The target was putative ribosomal protein YlxQ from Acidaminococcaceae.

Target sequence: MNNDRSVIFALGLAQKAGKIASGDFAVKAALKGGKVKLLIIASDASDNSKKDIYYVAGLYSVKTIEILDREQLGMAIGKAKRTAVAVLDANFANMMKV

Starting nanobody binder, numbered sequentially: EVQLVESGGGVVQPGRSLRLSCAASGFTFIFGFISWVRQAPGKGLEWIGDIFLYGFTFYNPSLKSLVTISRDDSTNTLYLQMNSLRAEDTAIYYCAKDRPPSSMDFDLWGKGTLVTVSS

The two are predicted to dock like this:
Amino acid sequence: MNNDRSVIFALGLAQKAGKIASGDFAVKAALKGGKVKLLIIASDASDNSKKDIYYVAGLYSVKTIEILDREQLGMAIGKAKRTAVAVLDANFANMMKV
Amino acid sequence: EVQLVESGGGVVQPGRSLRLSCAASGFTFIFGFISWVRQAPGKGLEWIGDIFLYGFTFYNPSLKSLVTISRDDSTNTLYLQMNSLRAEDTAIYYCAKDRPPSSMDFDLWGKGTLVTVSS
Repeated sequence: MNNDRSVIFALGLAQKAGKIASGDFAVKAALKGGKVKLLIIASDASDNSKKDIYYVAGLYSVKTIEILDREQLGMAIGKAKRTAVAVLDANFANMMKV
Repeated sequence: EVQLVESGGGVVQPGRSLRLSCAASGFTFIFGFISWVRQAPGKGLEWIGDIFLYGFTFYNPSLKSLVTISRDDSTNTLYLQMNSLRAEDTAIYYCAKDRPPSSMDFDLWGKGTLVTVSS
């Protein structure tokens, strides 16, 4: 079950459970804190944004996937457009495997 | 008792709009996508679209400009707004619950509500 729908389902539940960090500062803080189980980057993020996010994710050995566009990623967690979202719970992250 | 109950069907003139309702009881919408599906006389099932948490919707591309799905969590009800109705929109309209996280794997159906578009 590795499609947009399963990721949207898991993101909605994870956000409701308080297991999402979103926004540049919060994502980076969660990465530094070792709390991130999966990082999601929007497919339509700029090349520079992707480079920056992949670099930081690599420093902390965090698995990263590209799925959904920025509007979809934000809407899945009830927020405005999002370039990246950090999943803070392994069970929800496992529901999102592509 | 877990139920989906559609309402709002009836006879409507071409070009008009109609809003259908789907009331859920015995569960809340947070456990899966809820879809609108229709069946025209003598035809197979046609998926219209679905809705999930935070108002996230997917639509059948061929119907996307004609329909809007919304939800009201306070009344545990979802809606199908249909605009510019045509004779080919005559159908029984169902709401159906997907078995999460599946797509179009419906484990609960309403009884349906008939919409007749008559010139």

All structures and binding effects reported here were computed predictions, not experimental measurements.

The first mutant of the binder was p.Gly32Ser + p.Pro101Ile. Gly32 in CDR1 had grazed target Phe9, and Pro101 in CDR3 had rested on target Ser6. Versus the starting design, the initial incumbent, it was predicted to bind more weakly. No reliable binding pose emerged, and neither change could be singled out.

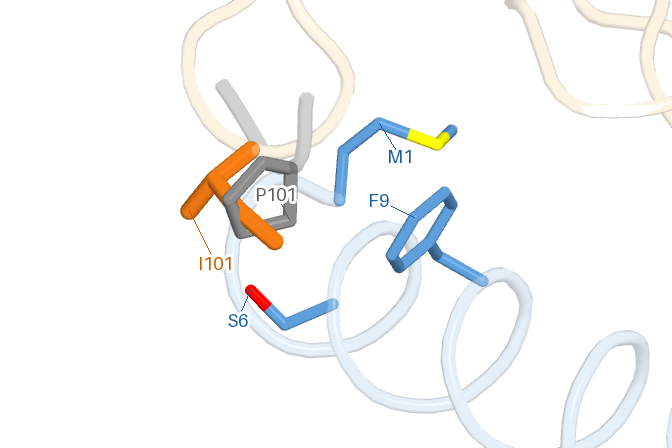
Binder p.Pro101Ile near target Ser6 and Phe9, with the old side chain gray, the new one orange and target residues blue. In every panel, a dashed line is a polar contact in that particular model; a bond that most other predictions lack is treated as absent in the text.

In p.Tyr54Phe + p.Pro100Gly, CDR2 Tyr54 had lain against target Gly12, Gln15, Ala76, Ile77 and Gly78, and CDR3 Pro100 against target Phe9. The mutant won on predicted affinity and became the incumbent. Phe54 kept the tyrosine's contacts and added target Lys16, while Gly100 made no lasting contact. This largely nonpolar patch may have preferred a ring without a hydroxyl, though a more flexible CDR3 could also have contributed.

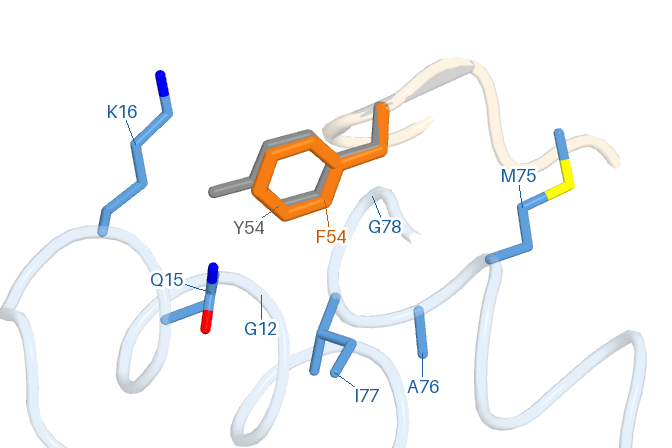
Binder p.Tyr54Phe among target Gly12, Gln15, Lys16 and Met75 to Gly78.

The mutant p.Phe33Gly + p.Phe56Leu replaced a CDR1 ring touching target Arg5 and Phe9 and a CDR2 ring touching target Ile8, Gln72, Met75 and Ala76. In sum, it was a large predicted setback. The binder could not be placed confidently, probably because too much hydrophobic surface had been removed.

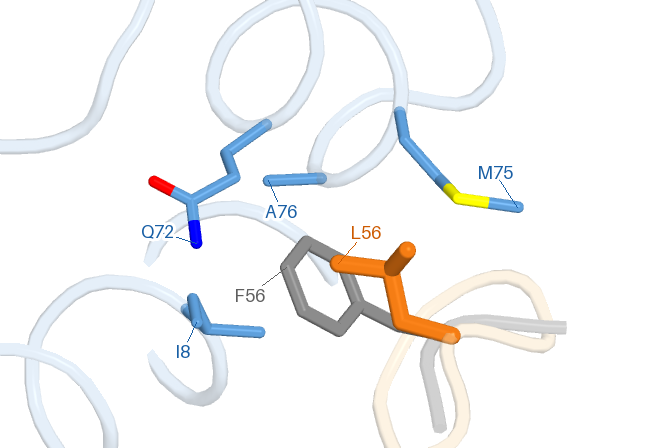
Binder p.Phe56Leu, overlaid on the earlier pose, with target Ile8, Gln72, Met75 and Ala76.

Alone, p.Phe33Gly removed only the ring beside target Arg5 and Phe9. Modelled binding strength seemed far lower than the incumbent's. Again no dependable pose was found, suggesting that Phe33 anchored the binder on this target helix.

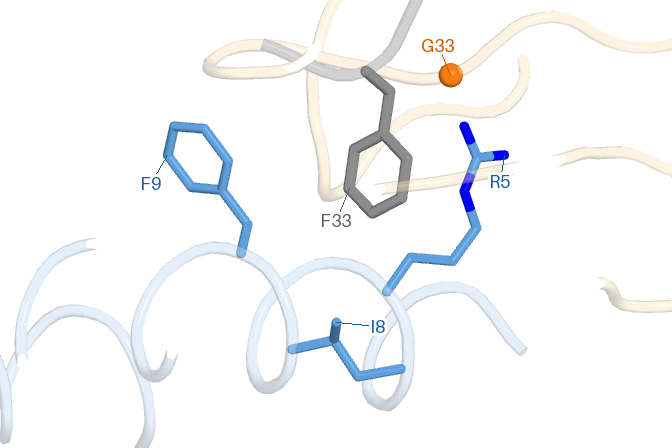
Binder p.Phe33Gly beside target Arg5, Ile8 and Phe9.

In p.Gly32Tyr + p.Ser102Glu, Gly32 had only brushed target Phe9, and CDR3 Ser102 target Arg5. Versus the incumbent, the mutant was predicted to bind more tightly, and both changes were carried forward. Glu102 formed a salt bridge with target Lys97, Tyr32 had no stable contact, and binder Leu53 gained target Leu13. Either the charge pair or the added packing could have helped.

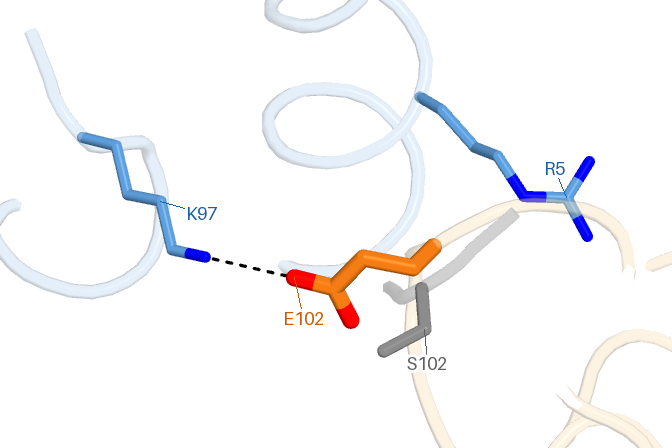
Binder p.Ser102Glu with target Arg5 and Lys97.

The change p.Ser103Pro replaced a CDR3 serine lying against target Arg5. It roughly tied with the incumbent on computed affinity and was not retained. Pro103 still met Arg5, but binder Pro101 lost its backbone hydrogen bond to that residue, apparently at little net cost.

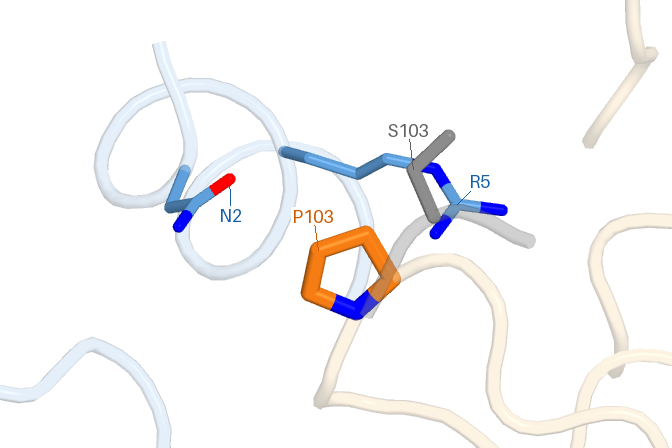
Binder p.Ser103Pro near target Asn2 and Arg5.

Before p.Leu53Phe + p.Pro101Gly, CDR2 Leu53 had contacted target Gly12, Leu13 and Lys16, while Pro101 had touched target Phe9 and made a backbone hydrogen bond to target Arg5. The prediction amounted to a major setback. No trustworthy pose remained to show whether the bulkier ring, the looser loop or both were responsible.

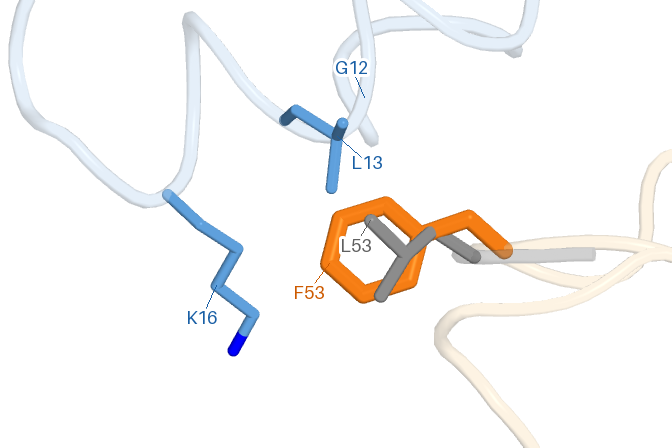
Binder p.Leu53Phe beside target Gly12, Leu13 and Lys16.

The change p.Phe54Ser replaced the ring seated against target Gly12, Gln15, Lys16 and Ala76 to Gly78. Predicted binding strength appeared far below the incumbent's. The complex could not be modelled reliably, and a small polar side chain probably left this patch uncovered.

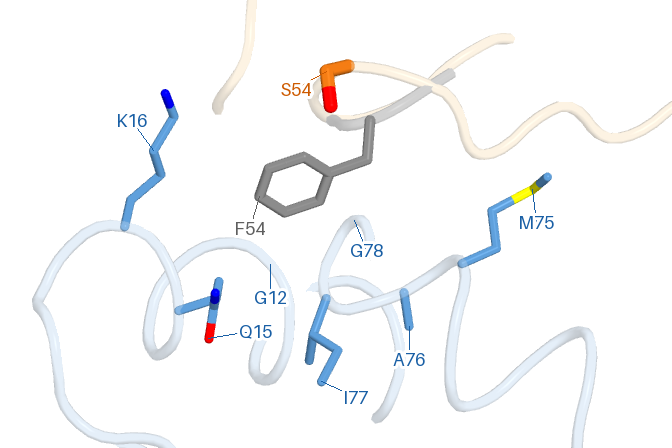
Binder p.Phe54Ser, overlaid on the earlier pose, with target Gly12, Gln15, Lys16 and Met75 to Gly78.

With p.Phe54Gln, a longer polar side chain replaced the same ring on the same patch. Versus the incumbent, this mutant was expected to bind far more weakly. It too lacked a convincing pose, suggesting that length could not substitute for a flat aromatic face.

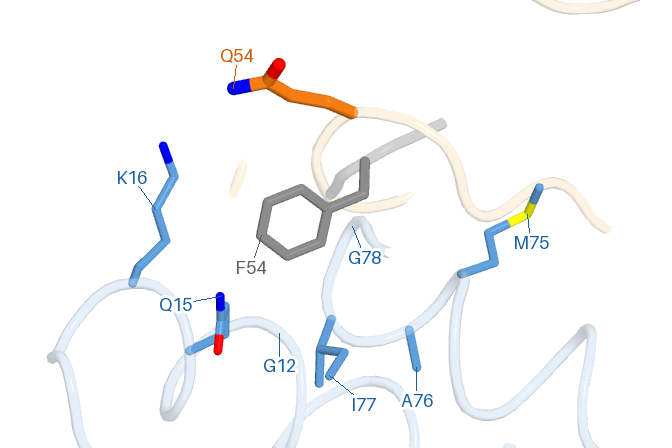
Binder p.Phe54Gln, overlaid on the earlier pose, with target Gly12, Gln15, Lys16 and Met75 to Gly78.

The change p.Asp98Ala replaced a CDR3 aspartate that had formed a salt bridge with target Arg5. The mutant won by a wide margin on predicted affinity and became the incumbent. Ala98 made no persistent contact, but binder Phe58 and Pro101 gained packing against Arg5, while the bridge from binder Glu102 to target Lys97 disappeared. Since binder Asp50 already paired with Arg5, a second carboxylate may have cost more to strip of water than it returned.

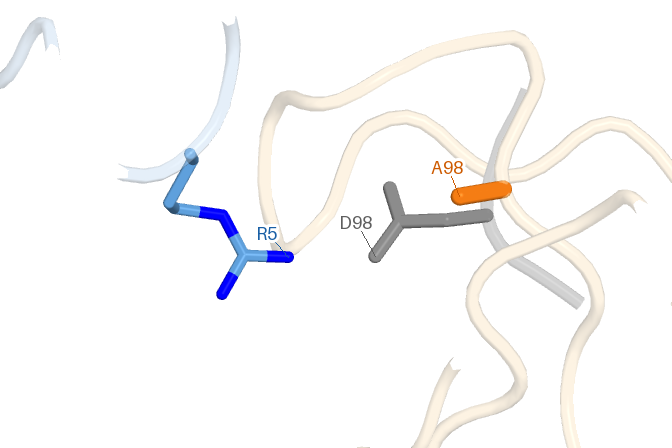
Binder p.Asp98Ala beside target Arg5.

In p.Phe54Thr + p.Phe56Gln, Phe54 had covered the target patch around Gly12 and Ile77, and Phe56 had met target Ile8, Gln72, Met75 and Ala76. Overall, this was a severe computed setback. No credible pose was obtained, consistent with polar residues being poor partners for these mostly hydrophobic surfaces.

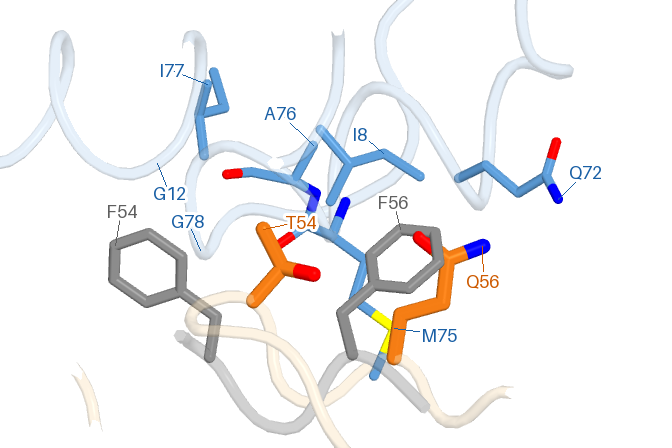
Binder p.Phe54Thr + p.Phe56Gln, overlaid on the earlier pose, with target Ile8, Gly12, Gln72 and Met75 to Gly78.

In p.Phe33Tyr + p.Phe52Leu, Phe33 had touched target Arg5 and Phe9, and CDR2 Phe52 target Ile8, Phe9 and Leu13. Modelled binding seemed much weaker than the incumbent's. Tyr33 kept its contacts and added a hydrogen bond to the Arg5 backbone, but neither Leu52 nor binder Leu53 reached Leu13. Thinner packing or the cost of burying a hydroxyl may have outweighed that bond.

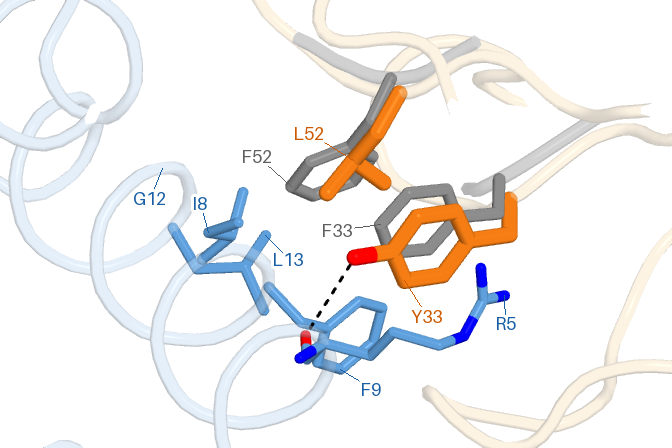
Binder p.Phe33Tyr + p.Phe52Leu with target Arg5, Ile8, Phe9 and Leu13.

The mutant p.Leu53Glu + p.Ser103Gln altered the leucine on target Gly12, Leu13 and Lys16 and a serine grazing target Arg5. Versus the incumbent, it was predicted to bind far less tightly. Glu53 formed a salt bridge with Lys16, and Gln103 stayed peripheral. Binder Phe52 lost Leu13, while binder Phe54 exchanged target Gln15 and Lys16 for Met75. The new charge probably disturbed the surrounding hydrophobic packing.

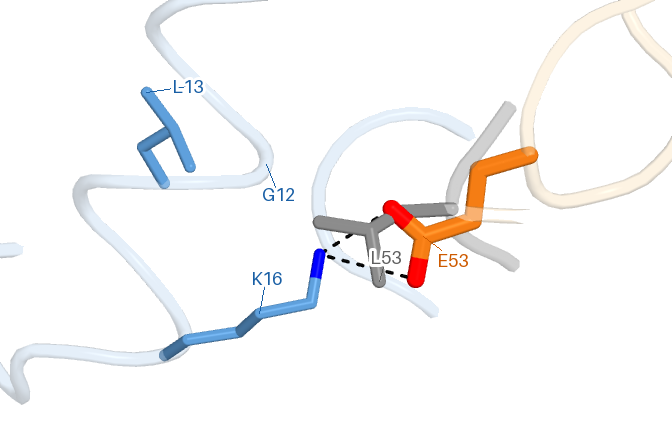
Binder p.Leu53Glu beside target Gly12, Leu13 and Lys16.

In p.Phe33Met + p.Leu53Phe, Phe33 had contacted target Arg5 and Phe9, and Leu53 target Gly12, Leu13 and Lys16. Against the incumbent, it lost heavily on predicted affinity. Both positions kept their partners, Phe53 added Phe9, and binder Phe58 reached target Asp4. However, binder Phe31 and Phe52 lost Leu13, and binder Phe54 lost target Ala76. The larger ring may have displaced its neighbours, or methionine may have been a poorer anchor.

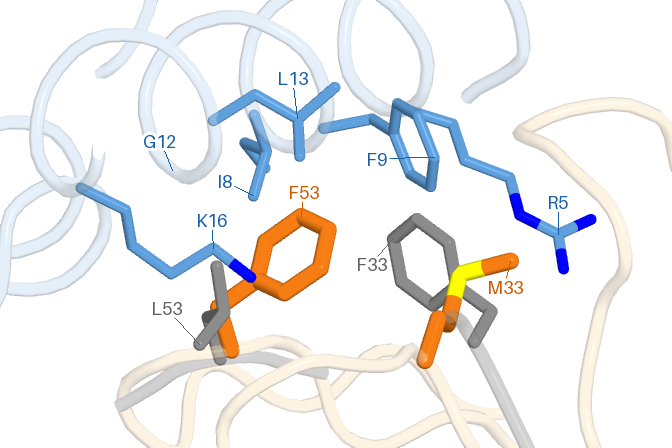
Binder p.Phe33Met + p.Leu53Phe with target Arg5, Phe9, Gly12, Leu13 and Lys16.

In p.Ala98Asp + p.Ser103Ala, Ala98 had lacked a stable contact and Ser103 had skimmed target Arg5. The net prediction was a large setback. The salt bridges from binder Asp98 and Glu102 to target Arg5 and Lys97 returned, Ala103 stayed marginal, and binder Pro101 lost its packing on Arg5. This again suggested that aspartate was unfavorable here, although Ala103 could have contributed.

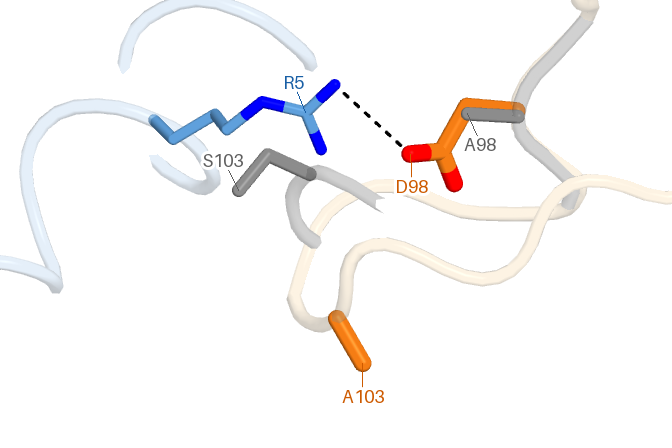
Binder p.Ala98Asp + p.Ser103Ala near target Arg5, with the old binder overlaid on the new pose.

Before p.Phe56Val + p.Pro101Tyr, Phe56 had spanned target Ile8, Gln72, Met75 and Ala76, and Pro101 target Arg5, Ser6 and Phe9. Computed binding strength appeared lower than the incumbent's. Tyr101 preserved the proline's contacts, including the backbone hydrogen bond, whereas Val56 reached only Ile8 and Met75. The shorter valine was thus the likelier cause, though it was not tested alone.

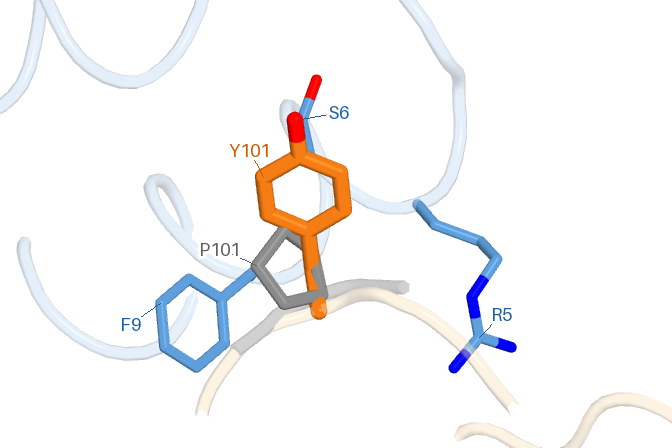
Binder p.Pro101Tyr with target Arg5, Ser6 and Phe9.

In p.Phe58Val + p.Ser103Asn, CDR2 Phe58 had leaned on target Arg5 and Ile8, and Ser103 had just reached Arg5. Versus the incumbent, weaker binding was predicted. Asn103 hydrogen-bonded to Arg5 and binder Phe33 gained Ile8, but Val58 held no regular contact and binder Phe52 lost target Leu13. The gains apparently did not repay the lost aromatic packing.

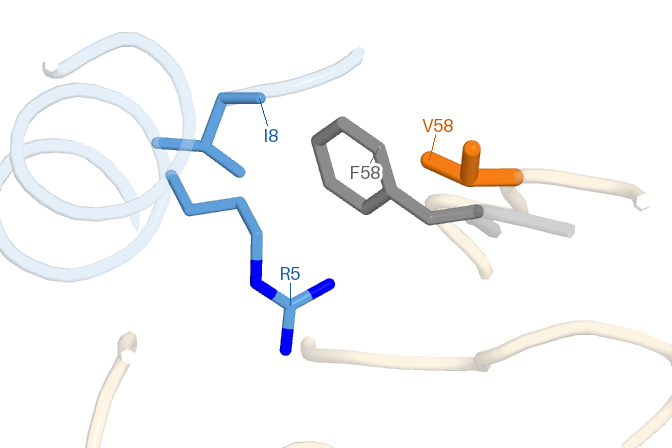
Binder p.Phe58Val near target Arg5 and Ile8.

The highest-ranked design carried p.Gly32Tyr + p.Tyr54Phe + p.Asp98Ala + p.Pro100Gly + p.Ser102Glu. It had a confidently modelled interface and was predicted to bind far better than the starting design.

Final sequence: EVQLVESGGGVVQPGRSLRLSCAASGFTFIFYFISWVRQAPGKGLEWIGDIFLFGFTFYNPSLKSLVTISRDDSTNTLYLQMNSLRAEDTAIYYCAKARGPESMDFDLWGKGTLVTVSS

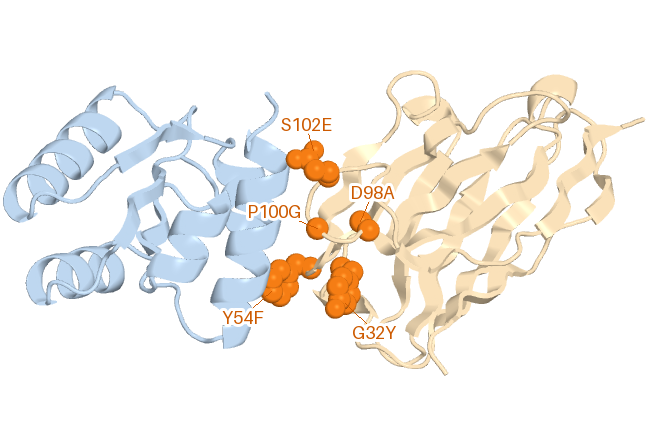
The final complex, with the target pale blue, the binder pale orange and side chains differing from the start as orange spheres.

The predictions favored a hydrophobic, largely aromatic binder surface against the target helix from Arg5 to Lys16 and the adjoining stretch from Gln72 to Gly78. Single changes supported phenylalanine at binder positions 33 and 54. Paired changes pointed less directly to keeping Phe52, Leu53, Phe56, Phe58 and Pro101, while binder Phe31 contacted the target but was never varied. Target Arg5 was best served by a salt bridge from binder Asp50, nonpolar packing around it, and a small neutral residue at binder position 98. The predictions disfavored shrinking the rings, making them polar, or placing aspartate at position 98, and mutants with added charge or bulk at position 53 also ranked poorly. Extra salt bridges or hydrogen bonds did not rescue mutants that lost packing.